The target is the intracellular proteinase inhibitor BsuPI domain-containing protein from Bacillaceae.

Target sequence, whose residues are cited without a prefix: MGLEAKLTYSESGPDSVMLHFVVENNSDASEMVTFRSGQRYDYILYRDGVRIEQFSEGKMFTMIYEEIMVEPGQELSFDIPLKDLQPGRHKVIVWLADSAWPGVRDRLEFDI

Starting antibody Fv, numbered sequentially along its heavy (H:) and light (L:) chains: VH: QITLKESGPTLVKPTQTLTLTCTVSGFSLTDNDVHWIRQPPGKALEWLGVILANGKTNYNAAFMSRLTITKDNSKNQVVLTMNNMDPVDTATYYCARDIDDLWDFDYWGQGTLVTVSS VL: DIQMTQSPSSLSASVGDRVTITCKASQDKKFLVAWYQQKPGKAPKLLIYDASIRFTGVPDRFSGSGYGTDFTFTISSLQPEDIATYFCQQISSSSTTFGQGTKLEIK

Structure prediction before any mutation:
């Protein structure tokens, strides 16, 4: 119930894509999202079955706590650049950085 | 060296309150969630609930009327309290940590069997 | 709640056999399914997550597949140490449920 994730992408160059991660409240009740830091999402990227990177690894985020009420029909949108990609079959899994919503994640595959 | 360990009584009488403690090591309760999951003998695992890093809780609806999960971040302890125990609540009780807040459970305690009988 | 129905409930196979266990979800889960191994008296161990991704340190003989409602767990060549109960897990937006398990025995 509540929040659903949708992941799409657009090509932003010959070796880059822009991921569009959208979290929408498709219910008729308000839903709370809680961020414990500046991190809004995370992802894991694979190429030809090999784990390439995770977004959060090695990053420092601000310690800003934020609660966001998502009203029915509202959405949170995140544009996530993937740059300098090598040729191959890529898979990416993206999820919301709120552990109260573990099912708010999506994945897709694309070729470079 | 991530560990979780359940402790508390192994025998409880019907109608009594169960209190179990999960003591964690190798990770911080301010950055990680801890779940309680039980397994009746010979039966499926049942997710009971979670206490999030920020202290919020979410409970399985089947248990929420009699279940409380609390924690003490400085003592590395997560506490399960379950009221009005019944013989059907006889189970092995586990605490577990998830991966990256995705509720895939990579580290579990050894479990503690709690028998509810008169 | 979303139900996860495993089959078979129990299975007897020989060393070297290919073993297949299935889970059927009562609703579309996309890829949000995990698989665990549980040996008697022990805590479960995570083997597969997101339907098909092997957890760190899990031998190559273990694999998973599926999308939507039908999920499959496979042991490509059964080893003696694989005697255990295997079960699936679904993850929804705010809850999780487990399959009832498949007890695997060696002939």
């Amino acid at each position: 119930m509540g929040l659903e994730a949708k992941l799409t992408y657009s090509e932003s160059g010959p070796d880059s894509v822009m991921l569009h991660f959208v979290v929408e409240n498709n219910s008729d009740a308000s839903e709370m999202v809680t961020f414990r830091s500046g991190q809004r999402y995370d992802y894991i990227l694979y190429r030809d079955g090999v784990r390439i990177e995770q977004f959060s690894e090695g990053k420092m985020f601000t310690m800003i706590y934020e609660e966001i009420m998502v009203e029915p029909g509202q959405e949170l949108s995140f544009d996530i650049p993937l740059k300098d990609l090598q040729p191959g079959r890529h898979k990416v899994i993206v999820w919301l950085a709120d552990s109260a919503w573990p099912g708010v994640r999506d994945r897709l595959e694309f070729d470079i | 060296q991530i560990t979780l360990k359940e402790s508390g009584p192994t025998l409880v009488k019907p109608t009594q309150t169960l209190t179990l403690t999960c003591t964690v090591s190798g990770f911080s309760l301010t950055d990680n969630d801890v779940h309680w999951i039980r397994q009746p003998p010979g039966k499926a695992l049942e997710w009971l609930g979670v206490i999030l890093a920020n202290g919020k809780t979410n409970y399985n609806a089947a248990f929420m009327s009699r279940l409380t999960i609390t924690k003490d971040n400085s003592k590395n302890q997560v506490v399960l309290t379950m009221n009005n125990m019944d013989p059907v609540d006889t189970a092995t009780y586990y605490c577990a940590r998830d991966i990256d807040d995705l509720w895939d459970f990579d580290y579990w305690g050894q479990g503690t069997l709690v028998t509810v009988s008169s | 709640d979303i139900q996860m129905t495993q089959s078979p409930s129990s299975l007897s196979a020989s060393v070297g056999d290919r073993v297949t266990i299935t889970c059927k979800a009562s609703q579309d889960k996309k890829f949000l399914v995990a698989w665990y191994q549980q040996k008697p008296g022990k805590a479960p161990k995570l083997l597969i997550y997101d339907a098909s991704i092997r957890f760190t340190g899990v031998p190559d003989r273990f694999s998973g597949s599926g999308y939507g409602t039908d999920f499959t767990f496979t042991i490509s060549s059964l080893q003696p140490e694989d005697i255990a109960t295997y079960f699936c897990q679904q993850i929804s937006s705010s809850s999780t449920t487990f399959g009832q398990g498949t007890k695997l025995e060696i002939k």

All structures and rankings here are computed, so they describe predicted interface quality and have not been checked by experiment.

The first design, H:D100W/L:F31V, ranks far worse than the starting Fv, which serves as the template. In CDR-H3, H:D100 hydrogen-bonds to Q54 and lies against W95, with a backbone hydrogen bond there too. In CDR-L1, the ring of L:F31 covers the strand from R105 to R107. The variant has no reliable pose, so added bulk at one site and lost packing at the other are both possible causes.

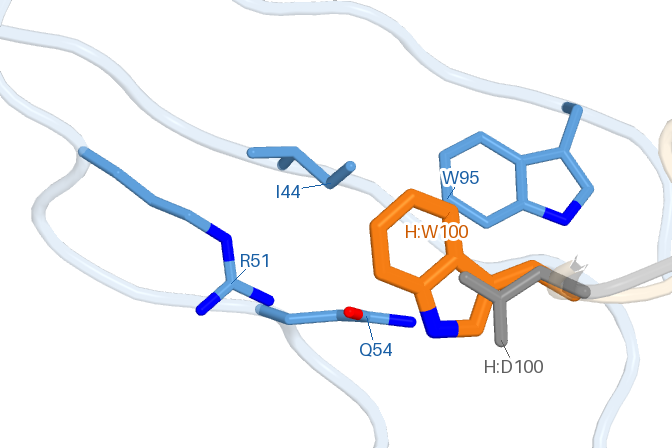
H:D100W near I44, R51, Q54 and W95, with the old side chain gray, the new one orange and target residues blue. In every panel, a dashed line is a polar contact in that particular model; the discussion ignores those that don't recur across predictions.

H:D101E/H:W103Q, within CDR-H3, is computed to be strongly unfavorable. In the template, H:D101 forms a salt bridge with R36 and touches S99, while H:W103 rests on P102 and hydrogen-bonds to the S99 backbone. Glutamate lengthens the acid and glutamine removes the aromatic surface. Either could spoil the fit to these target loops, but the modelled complex is too uncertain to say which.

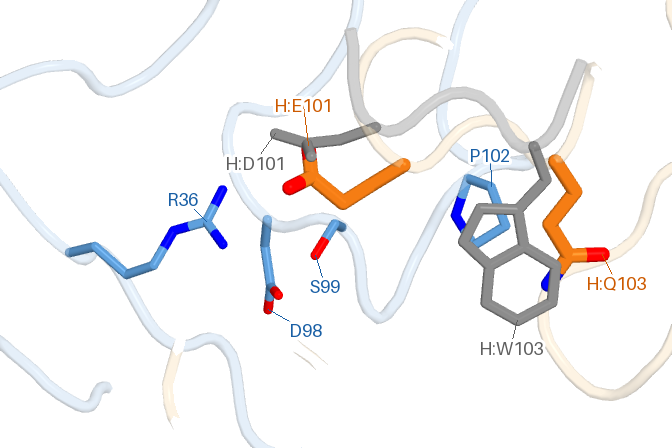
H:D101E/H:W103Q laid onto the template's pose, beside R36, D98, S99 and P102.

With H:L52F, in CDR-H2, the design ranks far worse. The leucine sits against S99 and A100, and phenylalanine offers that loop a larger, more rigid hydrophobic group. No dependable placement emerges for this Fv, leaving the drop without a structural explanation.

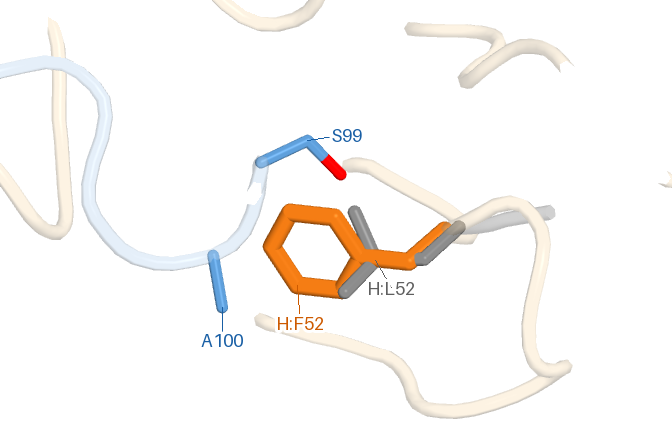
H:L52F beside target residues S99 and A100.

L:S52D, in CDR-L2, ranks far better. Serine only grazes K91 and R107, whereas aspartate forms salt bridges with both. These basic side chains project from target strands, and the gain most likely comes from placing a negative charge within reach of the pair. This design becomes the template.

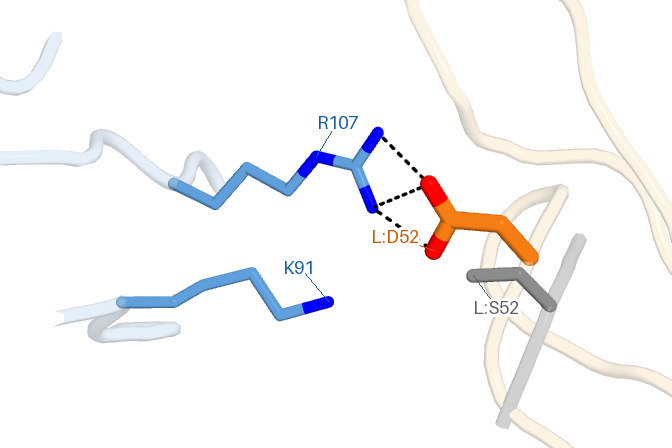
L:S52D with the target's K91 and R107.

Back in CDR-H3, H:W103V is computed to be highly unfavorable. Valine has neither the indole NH to donate to the S99 backbone nor a broad face to lay against P102. There is no trustworthy pose to inspect, but the result suggests that a small hydrophobic side chain cannot stand in for this tryptophan.

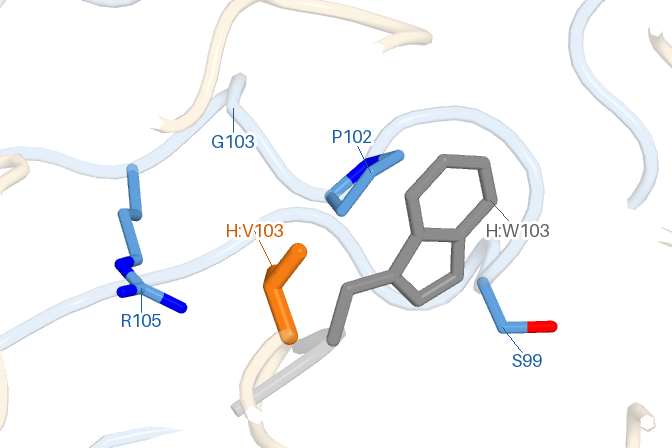
H:W103V among S99, P102, G103 and R105.

The pair H:D33N/H:D104E ranks better than the template. In CDR-H1, H:D33 hydrogen-bonds to S99, which the neutral asparagine hardly contacts. In CDR-H3, the longer H:E104 keeps the salt bridge that aspartate makes with R105. Glutamate may reach the arginine more comfortably, or removing the charge at H:33 may help, but the contacts do not separate these possibilities. Both substitutions join L:S52D in the template.

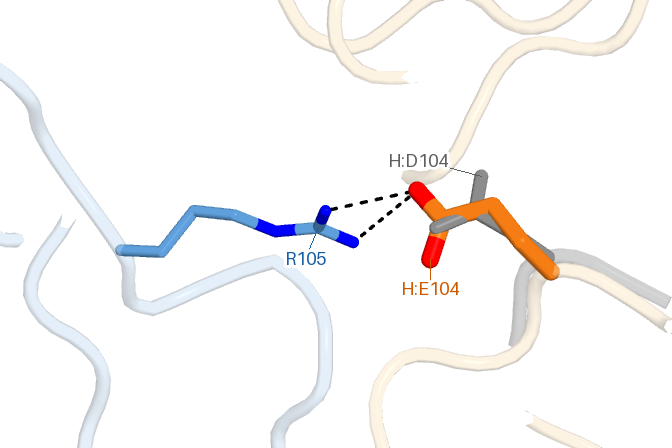
H:D104E next to the target's R105.

H:L52V/H:D100Y ranks much worse. The shorter valine still touches S99 but no longer reaches A100. Tyrosine takes away an acid that sits close to the like-charged D42, packs against I44, Q54 and W95, and keeps the backbone bond to W95, but it gives up the hydrogen bond to Q54. Elsewhere, H:N33 picks up a bond to S99. The losses apparently outweigh the gains, though neither substitution can be singled out.

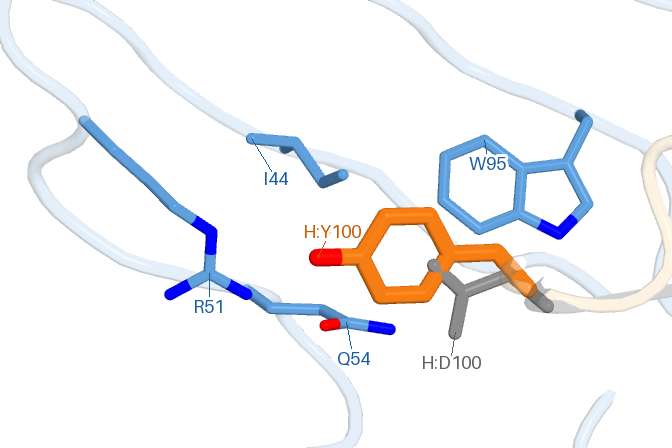
H:D100Y with I44, R51, Q54 and W95 of the target.

Combining H:D100N/L:L32F is computed to be unfavorable. Asparagine preserves the interactions with Q54 and W95 while removing the charge near D42, which looks harmless. In CDR-L1, leucine contacts both G103 and R105, but phenylalanine retains only R105. The heavy chain gains contacts with S99, A100 and P102, to no net benefit. A poorer fit at G103 is plausible, although a cost from the asparagine cannot be excluded.

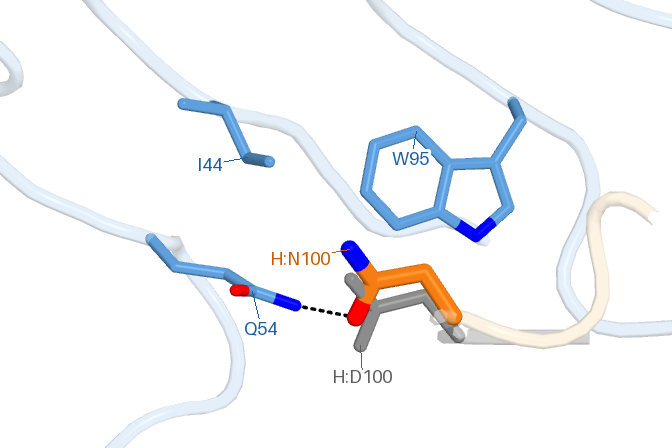
H:D100N alongside I44, Q54 and W95.

The aromatic exchange H:W103F ranks far worse. Phenylalanine still lies on P102, but it has no donor for the S99 backbone, and that hydrogen bond disappears. Taken with the valine and glutamine designs, this suggests that the loop needs both features of the indole, a wide ring and a well-placed NH.

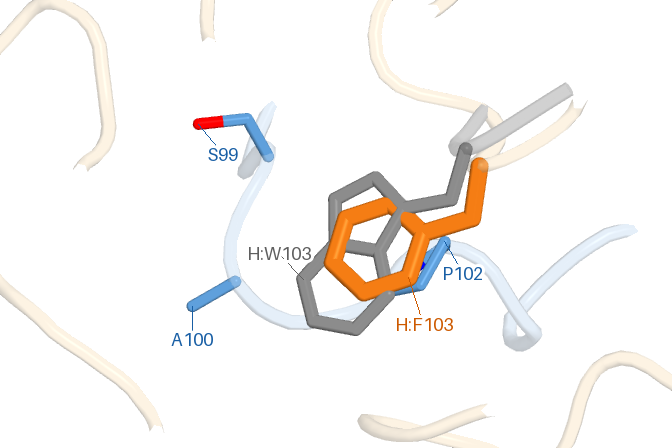
H:W103F at the target's S99, A100 and P102.

L:Q27T, in CDR-L1, is computed to be strongly unfavorable. Neither side chain makes a persistent contact with the target. The model shifts elsewhere: H:D100 loses its hydrogen bonds to Q54 and W95, and L:F31 leaves R105, while new contacts appear at I93, A100 and R107. A beta-branched residue might alter the shape of the CDR, but nothing local explains so large an effect.

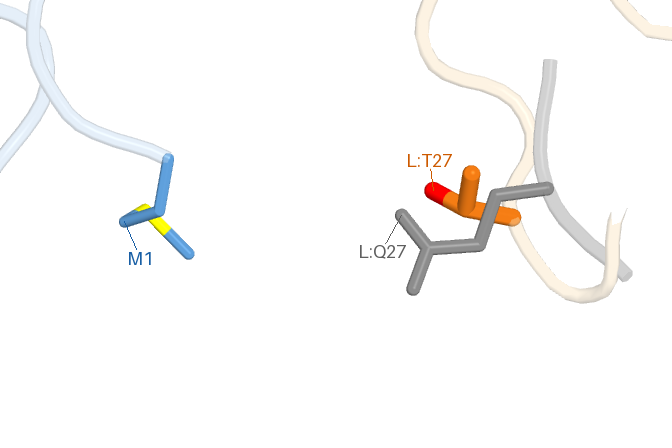
L:Q27T shown with M1 of the target.

A design carrying L:F31D/L:Y49D ranks far worse. L:D31 makes a salt bridge with R107 and still packs there, but it lacks the ring's coverage of R105 and D106. The framework residue L:Y49 hydrogen-bonds to the target's Y46, whereas the short aspartate finds no lasting partner. An extra charge pair does not seem to repay the removal of these aromatic side chains.

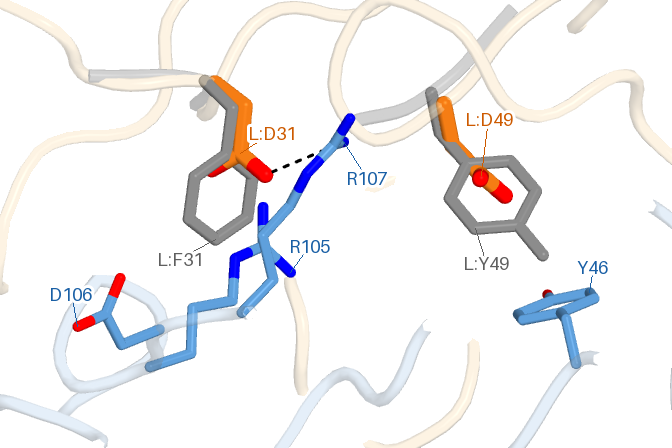
L:F31D/L:Y49D with Y46, R105, D106 and R107.

L:K30Q, in CDR-L1, ranks worse. The lysine forms a salt bridge with D106 and hydrogen-bonds to the backbone of A5, while glutamine merely brushes D106. That acid lies between R105 and R107, so even this largely basic strand appears to reward a positive charge in the appropriate spot.

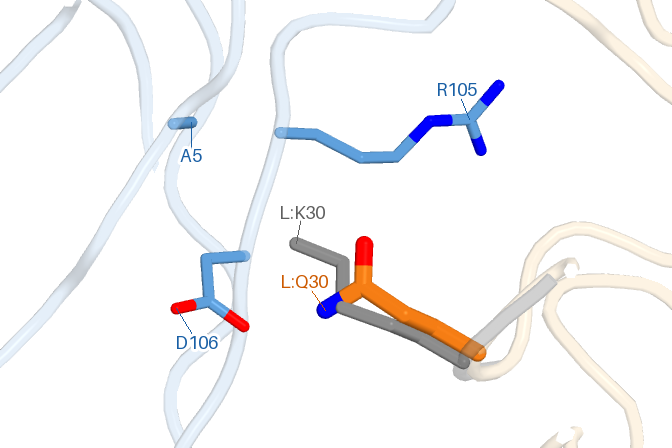
L:K30Q near A5, R105 and D106.

H:D100G is computed to be unfavorable. Glycine removes the negative charge near D42, but the hydrogen bonds to Q54 and W95 go too, and only a glancing contact with W95 remains. The aspartate's interactions seem to be worth more than any repulsion it suffers. Glycine may also loosen CDR-H3, which would fit the loss of a backbone bond.

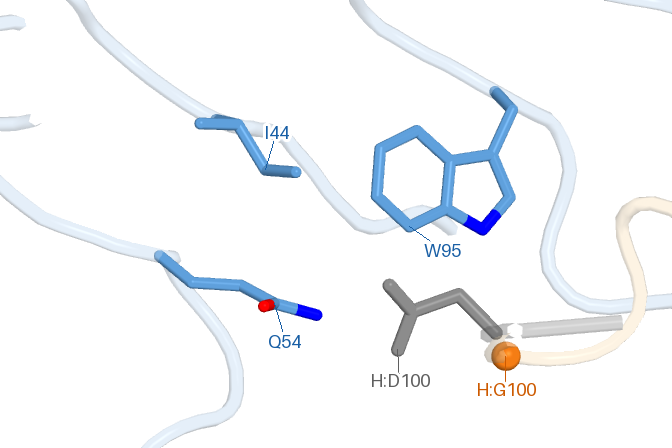
H:D100G in the vicinity of I44, Q54 and W95.

L:D52S, which restores the starting serine in CDR-L2, ranks worse. The salt bridges to K91 and R107 give way to marginal contact. This mirrors the forward substitution and supports the view that the charge is useful here, with or without H:D33N/H:D104E.

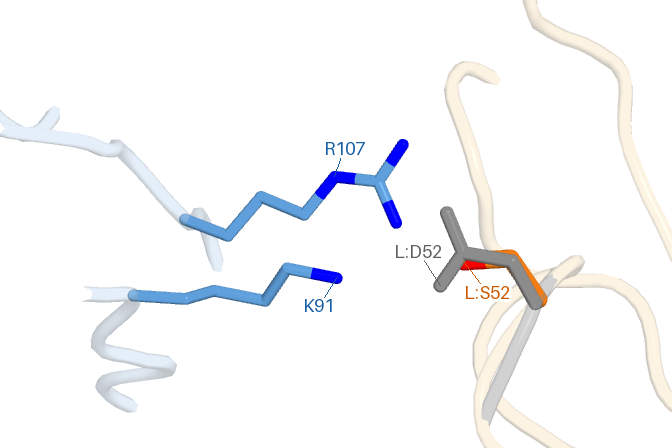
L:D52S beside K91 and R107.

With L:L32Y/L:D52S, the design ranks far worse. It replaces the leucine that fits against G103 and R105 as well as the acid that pairs with K91 and R107, and the Fv can no longer be positioned with confidence. Since L:D52S alone costs less, the tyrosine probably adds a penalty of its own. As in the design containing L:L32F, a ring may be a poor match for this site.

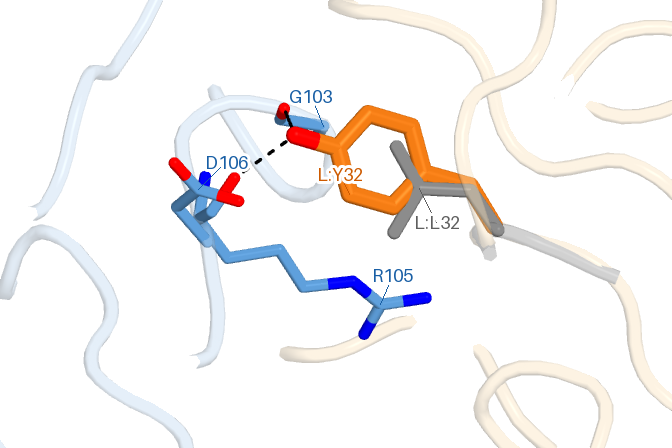
L:L32Y with target residues G103, R105 and D106.

H:N33V/L:I53W is computed to be very unfavorable. Valine loses the asparagine's faint contact with S99. In CDR-L2, tryptophan extends the isoleucine's packing on Y46 to K91, I93 and R107. However, the salt bridges from L:D52 to K91 and from L:K30 to D106 break, as does the backbone hydrogen bond between L:S92 and G103. The indole may be displacing useful polar interactions, though the valine could also contribute.

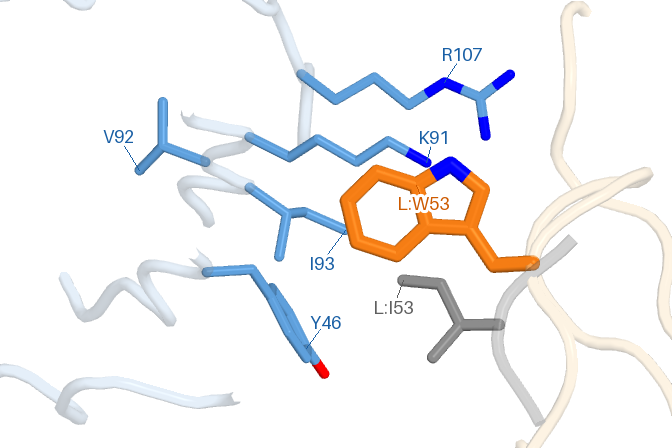
L:I53W among Y46, K91, V92, I93 and R107.

H:N33S/L:F31K ranks much worse than the template. Serine, like asparagine, scarcely reaches S99. Lysine keeps only the R107 portion of the phenylalanine's packing and brings a positive charge close to that arginine, while L:D50 switches its salt bridge from R105 to R107. The visible disruption centers on L:31, consistent with repulsion and lost packing, although that substitution is not tested alone.

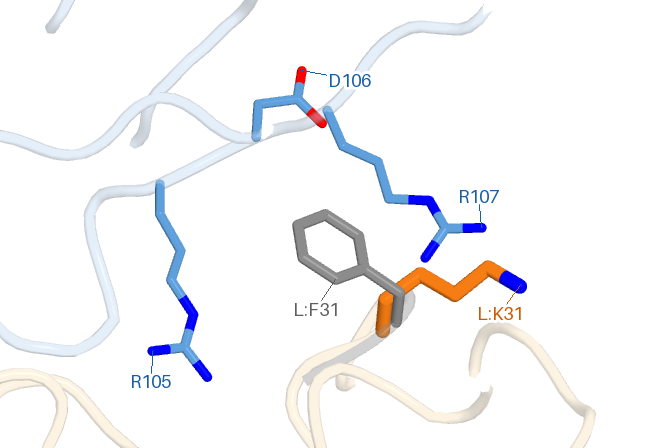
L:F31K alongside R105, D106 and R107.

H:L52F, now made on the template containing H:D33N/H:D104E/L:S52D, ranks better and is kept. The ring contacts S99 and A100 as leucine does, and its neighbor H:A53 comes to rest on R36. The hydrogen bonds from H:K56 to T34 and from L:S92 to G103 are lost. Because the same substitution ranks far worse in the starting Fv, its value depends on the rest of the sequence. H:33 also faces S99, so asparagine there might help accommodate the ring, but the contacts do not establish this.

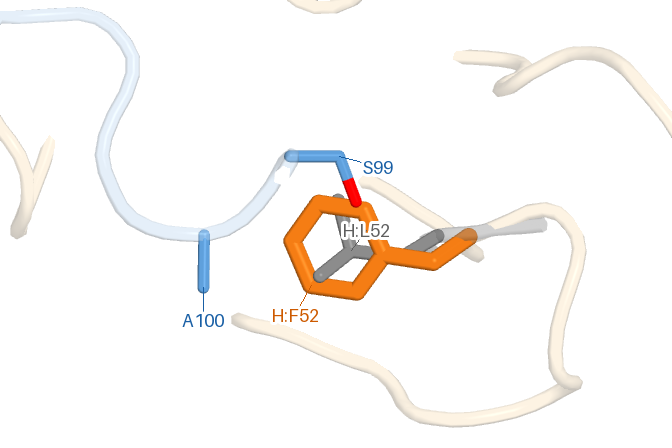
H:L52F with S99 and A100 of the target.

The best design overall is therefore H:D33N/H:L52F/H:D104E/L:S52D, which ranks far better than the start and has a confidently predicted interface.

Its sequence is: VH: QITLKESGPTLVKPTQTLTLTCTVSGFSLTDNNVHWIRQPPGKALEWLGVIFANGKTNYNAAFMSRLTITKDNSKNQVVLTMNNMDPVDTATYYCARDIDDLWEFDYWGQGTLVTVSS VL: DIQMTQSPSSLSASVGDRVTITCKASQDKKFLVAWYQQKPGKAPKLLIYDADIRFTGVPDRFSGSGYGTDFTFTISSLQPEDIATYFCQQISSSSTTFGQGTKLEIK

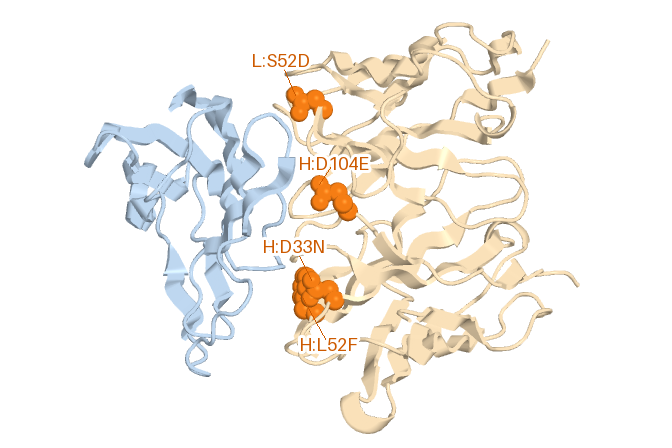
The whole final complex, with the target pale blue, the binder pale orange and the side chains that differ from the start as orange spheres.

Against this target, the predictions favor charges matched residue by residue to the strands bearing K91 and R105 to R107. That means an aspartate at L:52 for K91 and R107, acids at L:50 and H:104 for R105, and a lysine at L:30 for D106. Single substitutions support L:D52 and L:K30 directly, while glutamate at H:104 is only known to be favored together with asparagine at H:33.

On the loop from S99 to G103, the models prefer tryptophan at H:103, which combines packing with a hydrogen bond to the target backbone. H:52 takes a hydrophobic side chain, with phenylalanine ahead of leucine only once the other retained substitutions are present. Beside Q54 and W95, the short, hydrogen-bonding H:D100 is preferred despite the nearby D42. Evidence from paired substitutions, which is less direct, favors keeping aromatics at L:31 and L:49, aliphatic residues at L:32 and L:53, and H:D101 opposite R36.

The rankings argue against trimming these aromatic side chains, placing a positive charge beside R107, or adding bulk at the expense of existing hydrogen bonds and salt bridges at H:100 and L:53. They also advise care with L:Q27, whose replacement is predicted to be costly even though it has no steady partner on the target.